Antibody Fv variants against a bacterial methylated-DNA--protein-cysteine methyltransferase

The target was a bacterial methylated-DNA--protein-cysteine methyltransferase.

Target sequence: MTPETSAPPLSPMQKIWHIVALIPEGRVASYGKIADYAGLPGRARYVSRALKQAPDSLALPWHRVINSQGKISFAKDTHPFQLQMSLLRSEGVQVNQGRIALSEYEWRPDMATLVLSMPF

Starting Fv, with heavy (HC) and light (LC) chains each numbered sequentially: VH: QVQLVQSGAEVKKPGSSVKVSCKASGGTLTLDEASWVRQAPGQGLEYLGEVPNGNDWTNYNKKFKGRVTITADKSTSTAYMELSSLRSEDTAVYYCARLDLYSLFQRELRAYWGQGTMVTVSS VL: DVVMTQSPLSLPVTLGQPASISCRSSQSLVDPQGPNLLNWFQQRPGQSPRRLIYKASNRASGVPDRFSGSGSGTDFTLKISRVEAEDVGVYYCMQGLRFPMTFGQGTKLEIK

Predicted structure:
Amino acid sequence: MTPETSAPPLSPMQKIWHIVALIPEGRVASYGKIADYAGLPGRARYVSRALKQAPDSLALPWHRVINSQGKISFAKDTHPFQLQMSLLRSEGVQVNQGRIALSEYEWRPDMATLVLSMPF
Amino acid sequence: QVQLVQSGAEVKKPGSSVKVSCKASGGTLTLDEASWVRQAPGQGLEYLGEVPNGNDWTNYNKKFKGRVTITADKSTSTAYMELSSLRSEDTAVYYCARLDLYSLFQRELRAYWGQGTMVTVSS
Amino acid sequence: DVVMTQSPLSLPVTLGQPASISCRSSQSLVDPQGPNLLNWFQQRPGQSPRRLIYKASNRASGVPDRFSGSGSGTDFTLKISRVEAEDVGVYYCMQGLRFPMTFGQGTKLEIK
Repeated sequence: MTPETSAPPLSPMQKIWHIVALIPEGRVASYGKIADYAGLPGRARYVSRALKQAPDSLALPWHRVINSQGKISFAKDTHPFQLQMSLLRSEGVQVNQGRIALSEYEWRPDMATLVLSMPF
Repeated sequence: QVQLVQSGAEVKKPGSSVKVSCKASGGTLTLDEASWVRQAPGQGLEYLGEVPNGNDWTNYNKKFKGRVTITADKSTSTAYMELSSLRSEDTAVYYCARLDLYSLFQRELRAYWGQGTMVTVSS
Repeated sequence: DVVMTQSPLSLPVTLGQPASISCRSSQSLVDPQGPNLLNWFQQRPGQSPRRLIYKASNRASGVPDRFSGSGSGTDFTLKISRVEAEDVGVYYCMQGLRFPMTFGQGTKLEIK
């Protein structure tokens, strides 16, 4: 009998959710890198759509996701900008006018370890 | 099951101050992001401000600048709003609220309101 | 400040008939990376407000499906498909994007 012991392949959106869930406290990742890690190179905008559709139960660390220039993507005079900046600072990430030094805070997973942690 | 419970009604004289408390109970909700809204009799809702968070961004409605102070005590899950130099037009029901304004991860944005505190300003 | 303008301010409705409330903001409520942060609240007589709609079109938990929100940018609408007696109260739109958060003037819904 074929038991349900092996997970079915993740959808592209589920892969993104899995990758984002792995971003450690105090680290950040760009939309583009998340797309790359999820096997969707060039799909940075899709990452944004995927995060907006994530189930609440996943409690994904959306605040750890920034753009490729190391910036919070929301406009500075908005509530989401202030919320993301506050959450990052609470994790020890230095945020200077919405900018984060990627050289210091970028999450750099080992790809072999990352693939082995995927529920495929 | 989260409830926001506010301090009782107050009658104040013009020129004095009032301090209203708001305590979260029945859960793990903190009030370090609590908002305060008032409603004069027969009137609409008016935002006063929220607990300052140390960012460059102001947390008080300019209409009340210099007269309102909003604080929170995380250890007791209690927020406070103090309004000074009271006038008759400050007569209103004062609400504390925890309004989730944004979250990518929670599609439902939750809102919790206190029962309101009537503050009457009269000679 | 972002000015929120509701229309109408008074809305007498026959039971079972639809109702529609308009809300216009003086500035767009769309951040390029985020959703419309437009809320609808209901305040029944003698009660605290409760959220009906968030992000312009999402019903809060426990809100009947006869309530719906729509719109984007500067123009938003709350609709009630079939008004019931329990819907009596005042309805407020509120923008949550920019400080200070601001409310519309309110629309008083009554059964005629």

All structures and binding outcomes described here were computed, not measured.

The first variant changed HC Asn55 to Asp, HC Ser103 to Asn and HC Leu104 to Arg, and was inferior to the start by the score. Asn55 had hydrogen-bonded to target Gln82, while the other two had grazed target Trp62. The variant could not be placed reliably, so its contacts offered no explanation. The start remained the current lead.

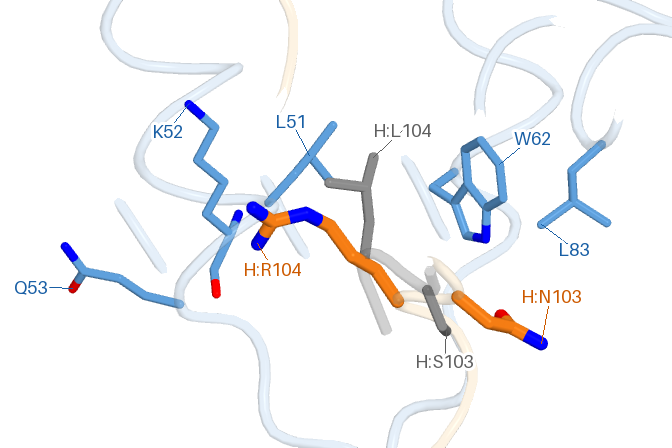
HC Leu104 to Arg and Ser103 to Asn, overlaid on the earlier pose near target Lys52 and Trp62, with old side chains gray, new ones orange and target residues blue. These views use one predicted model apiece and draw its polar contacts as dashes; the text counts only contacts that most of the models share.

Mutating HC Tyr102 to Glu and LC Leu37 to Pro was predicted to weaken binding. Tyr102 had rested against target Trp62, Phe74 and Pro80, and Leu37 against the same proline. The new pose was uncertain, but a carboxylate would plausibly suit this nonpolar patch poorly.

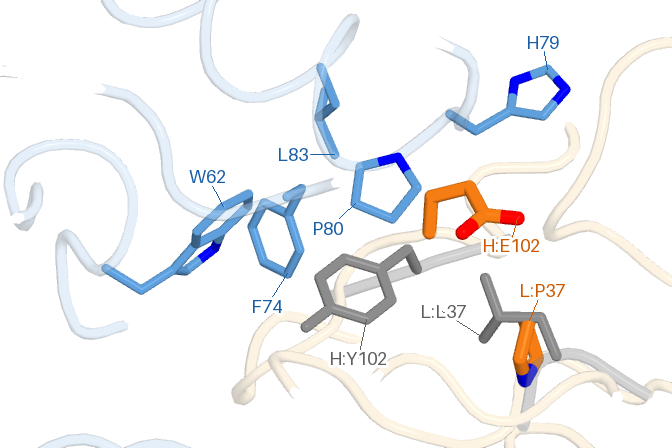
HC Tyr102 to Glu and LC Leu37 to Pro, with target Trp62, Phe74 and Pro80.

HC Asn55 to Tyr with HC Arg107 to Asp left predicted binding about the same and was not kept. Tyr55 traded the hydrogen bond to target Gln82 for one to target Ser90 and also met target Ser86. Asp107 lay close to target Asp56, where repulsion between like charges may have offset any gain.

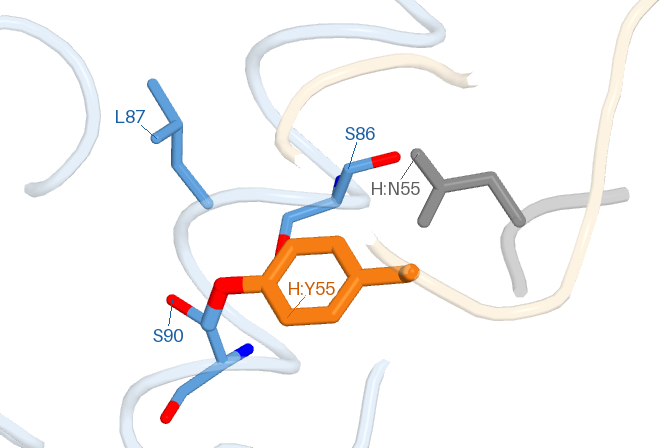
HC Asn55 to Tyr near target Ser86 and Ser90, with the old binder overlaid on the new pose.

With HC Phe105 to Thr and LC Phe99 to Tyr, the Fv was far more likely to bind, by the model. Phe105 had lain against target Ala59 and Pro61, whereas the smaller Thr sat on target Ala54 and Trp62. Beside it, HC Leu104 now reached target Leu51 and Lys52, suggesting a closer fit of CDR-H3. LC Phe99 had only brushed target His79, but Tyr hydrogen-bonded to it and also contacted target Thr78 and Gln82. The mutations were not tested separately, and both were carried into the current lead.

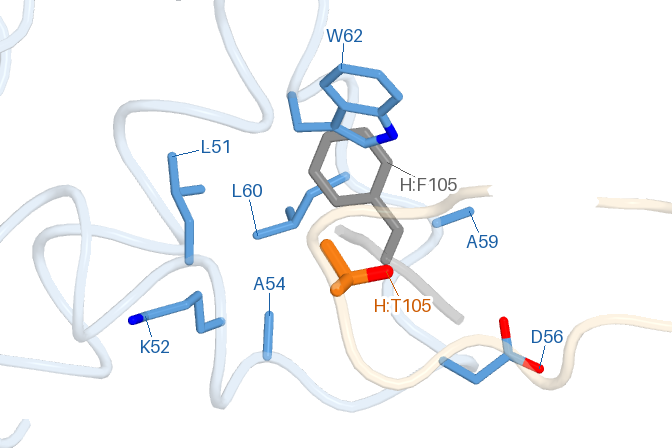
HC Phe105 to Thr, with target Ala54, Ala59 and Trp62.

Changing HC Trp57 to Gln and HC Ser103 to Leu gave a variant inferior to the current lead by the score. Trp57 had leaned on target Gln82, and neither new side chain held a stable contact. CDR-H3 also lost packing against target Lys52, Gln53 and Ala54.

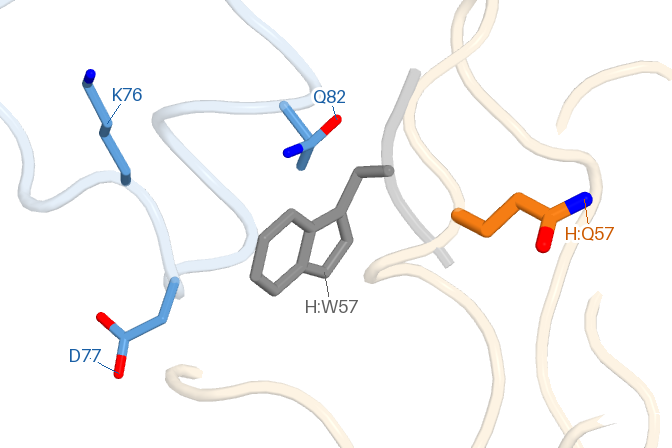
HC Trp57 to Gln, with target Asp77 and Gln82.

HC Leu104 to Ile together with LC Gln33 to Ile was predicted to weaken binding greatly. Ile104 kept target Trp62 but lost target Leu51 and Lys52, and HC Gln106 lost its backbone hydrogen bond with target Ala54. LC Ile33 exchanged a backbone hydrogen bond to target Lys52 for contact with target Ser48, Ser73 and Phe74. Branching next to the backbone at HC 104 may have unseated the loop, although that change was not isolated.

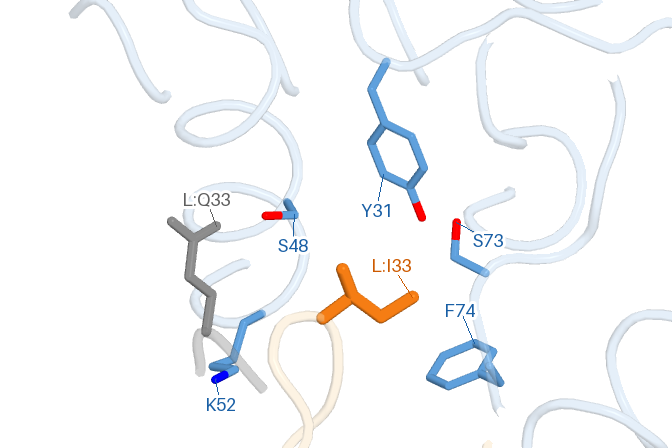
LC Gln33 to Ile near target Ser48, Ser73 and Phe74, with the old binder overlaid on the new pose.

A variant carrying HC Thr105 to Ser and LC Gln33 to Phe was less likely to bind, by the model. Phe33 kept the backbone bond to target Lys52 and spread over target Tyr31, Ser48 and Phe74. Ser105, however, only skimmed the surface, suggesting that the threonine methyl group had helped seat the loop on target Ala54 and Trp62.

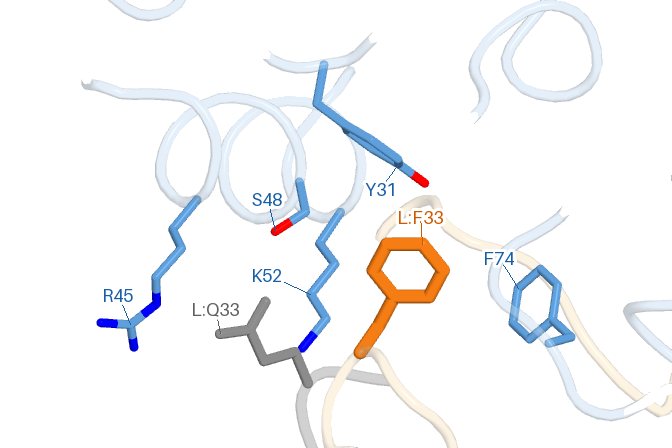
LC Gln33 to Phe, with target Tyr31, Ser48, Lys52 and Phe74.

Pairing HC Leu104 to Ile with LC Tyr99 to Arg was far inferior by the score. No dependable pose emerged to explain this. The mutations removed both the leucine that had reached target Leu51 and Lys52 and the tyrosine that had bonded to target His79.

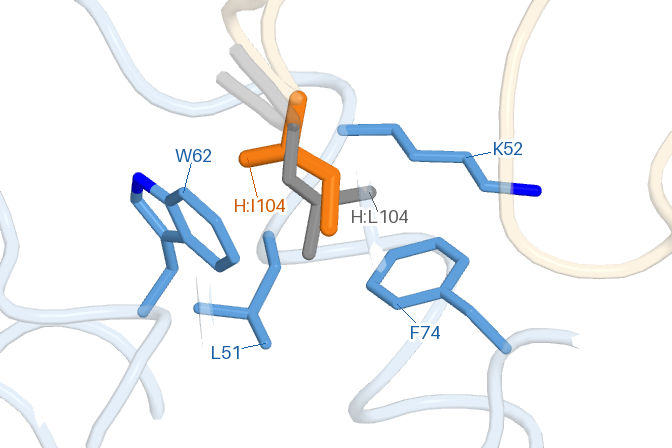
HC Leu104 to Ile, with target Leu51, Lys52 and Trp62.

LC Leu97 to Ile and LC Tyr99 to Thr made binding much less likely, by the model. Ile97 reproduced the contacts of leucine with target Thr78, His79 and Pro80. Thr99 bonded to the backbone of target Asp77 but lost the hydrogen bond to target His79 and the packing against target Thr78 and Gln82. Removal of the tyrosine therefore seemed the likelier cause.

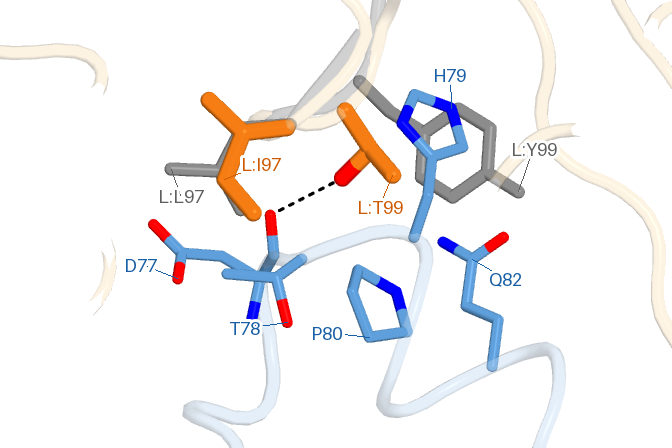
LC Leu97 to Ile and Tyr99 to Thr, with target Asp77, Thr78, His79 and Pro80.

The combination of HC Asn53 to His and HC Tyr102 to Ile was predicted to weaken binding. His53 made fuller contact with target Gln82 and Ser86, but Ile102 gave up target Phe74 for target His79, and HC Leu104 lost target Leu51 and Lys52. Hydrophobicity alone may not have replaced the reach of the aromatic ring.

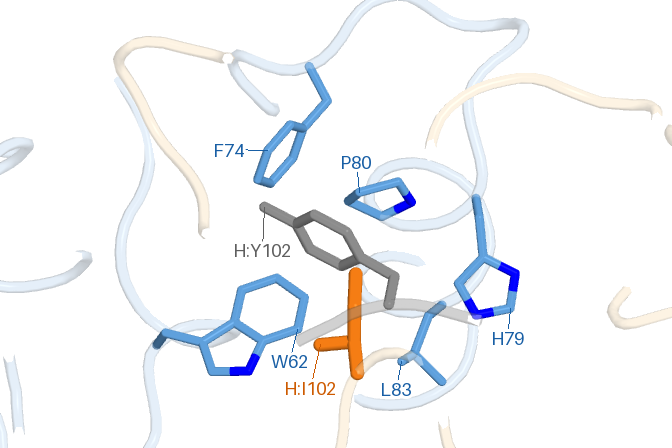
HC Tyr102 to Ile, with target Trp62, Phe74, Pro80 and Leu83.

The next variant combined HC Pro52 to Leu, HC Trp57 to Val and LC Met101 to Leu, and was far superior by the score. Leu52 reached target Gln82 where proline had made no lasting contact, and Val57 retained that glutamine while adding target Ser86. LC Leu101 lost the methionine's contact with target His79, but HC Glu50 gained a hydrogen bond to that histidine. HC Asn53 bonded to the backbone of target Ser86, while HC Asn55 lost its bond to target Gln82. The mutations together appeared to let CDR-H2 fit this helix better, and the variant became the current lead.

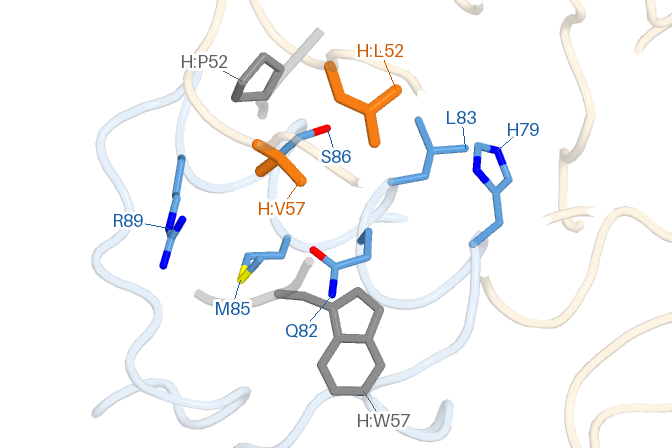
HC Trp57 to Val and Pro52 to Leu near target Gln82 and Ser86, with the old binder overlaid on the new pose.

Mutating HC Leu104 to Val, LC Gln33 to Tyr and LC Gly96 to Asn was predicted to weaken binding sharply. Val104 touched target His63 instead of target Leu51, Lys52 and Trp62. Tyr33 added target Tyr31, and Asn96, like glycine, hardly met target His79. As with isoleucine, a beta-branched residue at HC 104 was a plausible cause.

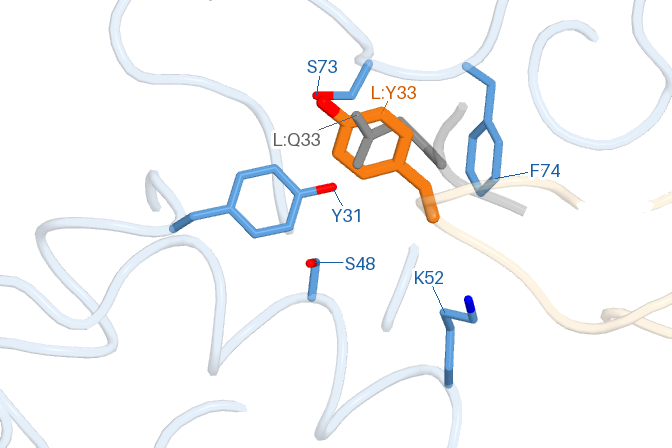
LC Gln33 to Tyr, with target Tyr31, Ser73 and Phe74.

With HC Thr105 to Leu and LC Leu97 to Ile, the Fv was inferior to the current lead by the score. Leu105 kept target Trp62 but moved from target Ala54 to Ala59 and Leu60, and the backbone bond between HC Gln106 and target Ala54 disappeared. Ile97 lost target Pro80. The larger residue at HC 105 may have displaced the loop.

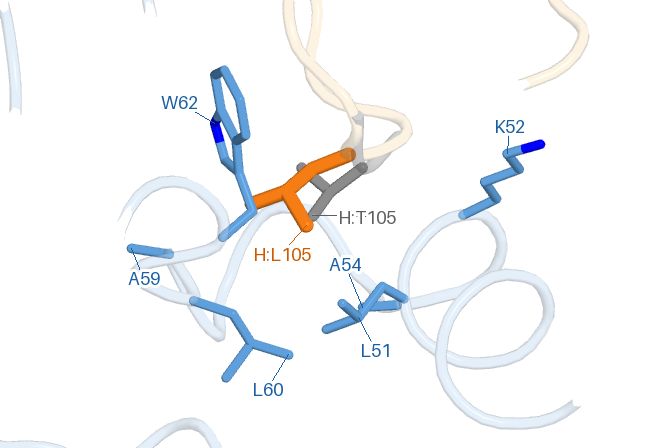
HC Thr105 to Leu, with target Ala54, Ala59, Leu60 and Trp62.

HC Tyr102 to Ala with HC Ser103 to Ile made binding less likely, by the model. Ala102 held no stable contact, and Ile103 took over the tyrosine's site on target Trp62, Phe74, Pro80 and Leu83. The hydrogen bond from Ser103 to target Trp62 was lost, and filling the patch from the adjacent position apparently did not compensate.

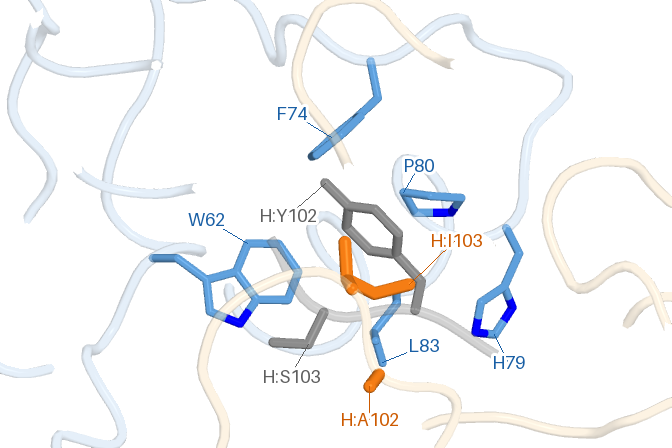
HC Ser103 to Ile and Tyr102 to Ala, with target Trp62, Phe74, Pro80 and Leu83.

Changing HC Asp56 to Gly and HC Tyr102 to Asp was far inferior by the score. Gly56 lost the salt bridge to target Arg89, and Asp102 retained only target Leu83 from the nonpolar patch. The pose shifted, and HC Glu50 lost its bond to target His79. Both the missing ion pair and the charge beside a hydrophobic surface could have contributed.

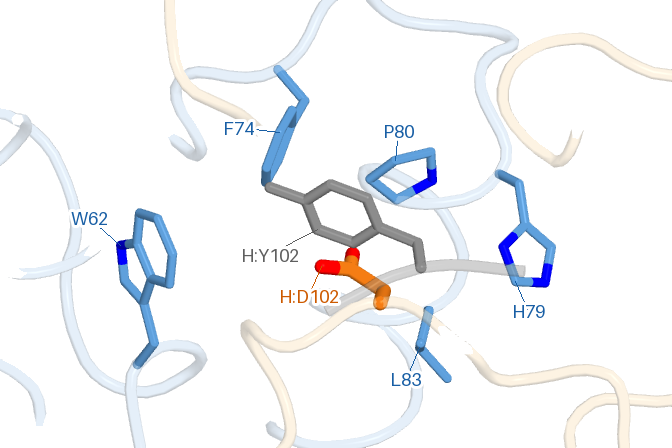
HC Tyr102 to Asp, with target Trp62, Phe74, Pro80 and Leu83.

LC Gln33 to Phe together with LC Pro35 to Asp was predicted to strengthen binding. Phe33 kept the glutamine's contacts with target Ser73 and Phe74, added target Tyr31, Ser48 and Lys52, and made a backbone hydrogen bond to that lysine. Asp35 formed a salt bridge with the same lysine, where proline had made no stable contact. Both mutations were kept. The earlier setback with Phe33 may thus have reflected its partner, HC Ser105, although Phe33 was never tested alone.

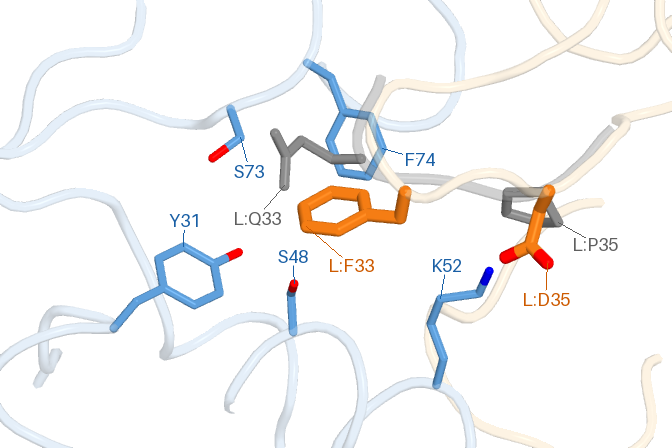
LC Gln33 to Phe and Pro35 to Asp, with target Tyr31, Lys52 and Phe74.

This variant was the best overall, far superior to the start by the score, and its interface was modelled with confidence. It carried HC Leu52, Val57 and Thr105 and LC Phe33, Asp35, Tyr99 and Leu101.

Final Fv: VH: QVQLVQSGAEVKKPGSSVKVSCKASGGTLTLDEASWVRQAPGQGLEYLGEVLNGNDVTNYNKKFKGRVTITADKSTSTAYMELSSLRSEDTAVYYCARLDLYSLTQRELRAYWGQGTMVTVSS VL: DVVMTQSPLSLPVTLGQPASISCRSSQSLVDPFGDNLLNWFQQRPGQSPRRLIYKASNRASGVPDRFSGSGSGTDFTLKISRVEAEDVGVYYCMQGLRYPLTFGQGTKLEIK

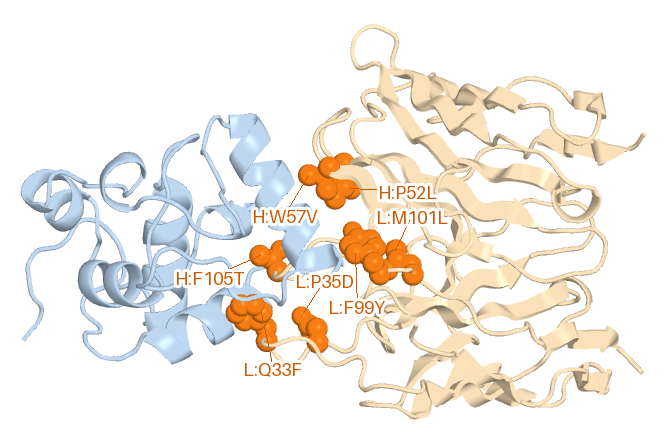
The final complex, with the target pale blue, the binder pale orange and side chains that differ from the start as orange spheres.

Taken together, the predictions favored a CDR-H3 fitted closely around target Trp62. This meant aromatic Tyr at HC 102 over the nonpolar patch, a small hydrogen-bonding Ser at HC 103, Leu at HC 104 reaching target Leu51 and Lys52, and a compact Thr at HC 105 beside target Ala54. Around target His79 and Gln82, they favored Tyr at LC 99 for both packing and hydrogen bonding, with aliphatic residues at HC 52 and 57. The preferred design also placed an aromatic ring at LC 33 against target Tyr31 and Phe74, and paired HC Asp56, LC Asp35 and LC Arg98 with target Arg89, Lys52 and Asp77, respectively.

Because mutations were always combined, these preferences remained inferences. With that caveat, the predictions argued against acidic or smaller aliphatic residues at HC 102, beta-branched residues or Arg at HC 104, side chains smaller or much bulkier than Thr at HC 105, and removal of the tyrosine at LC 99.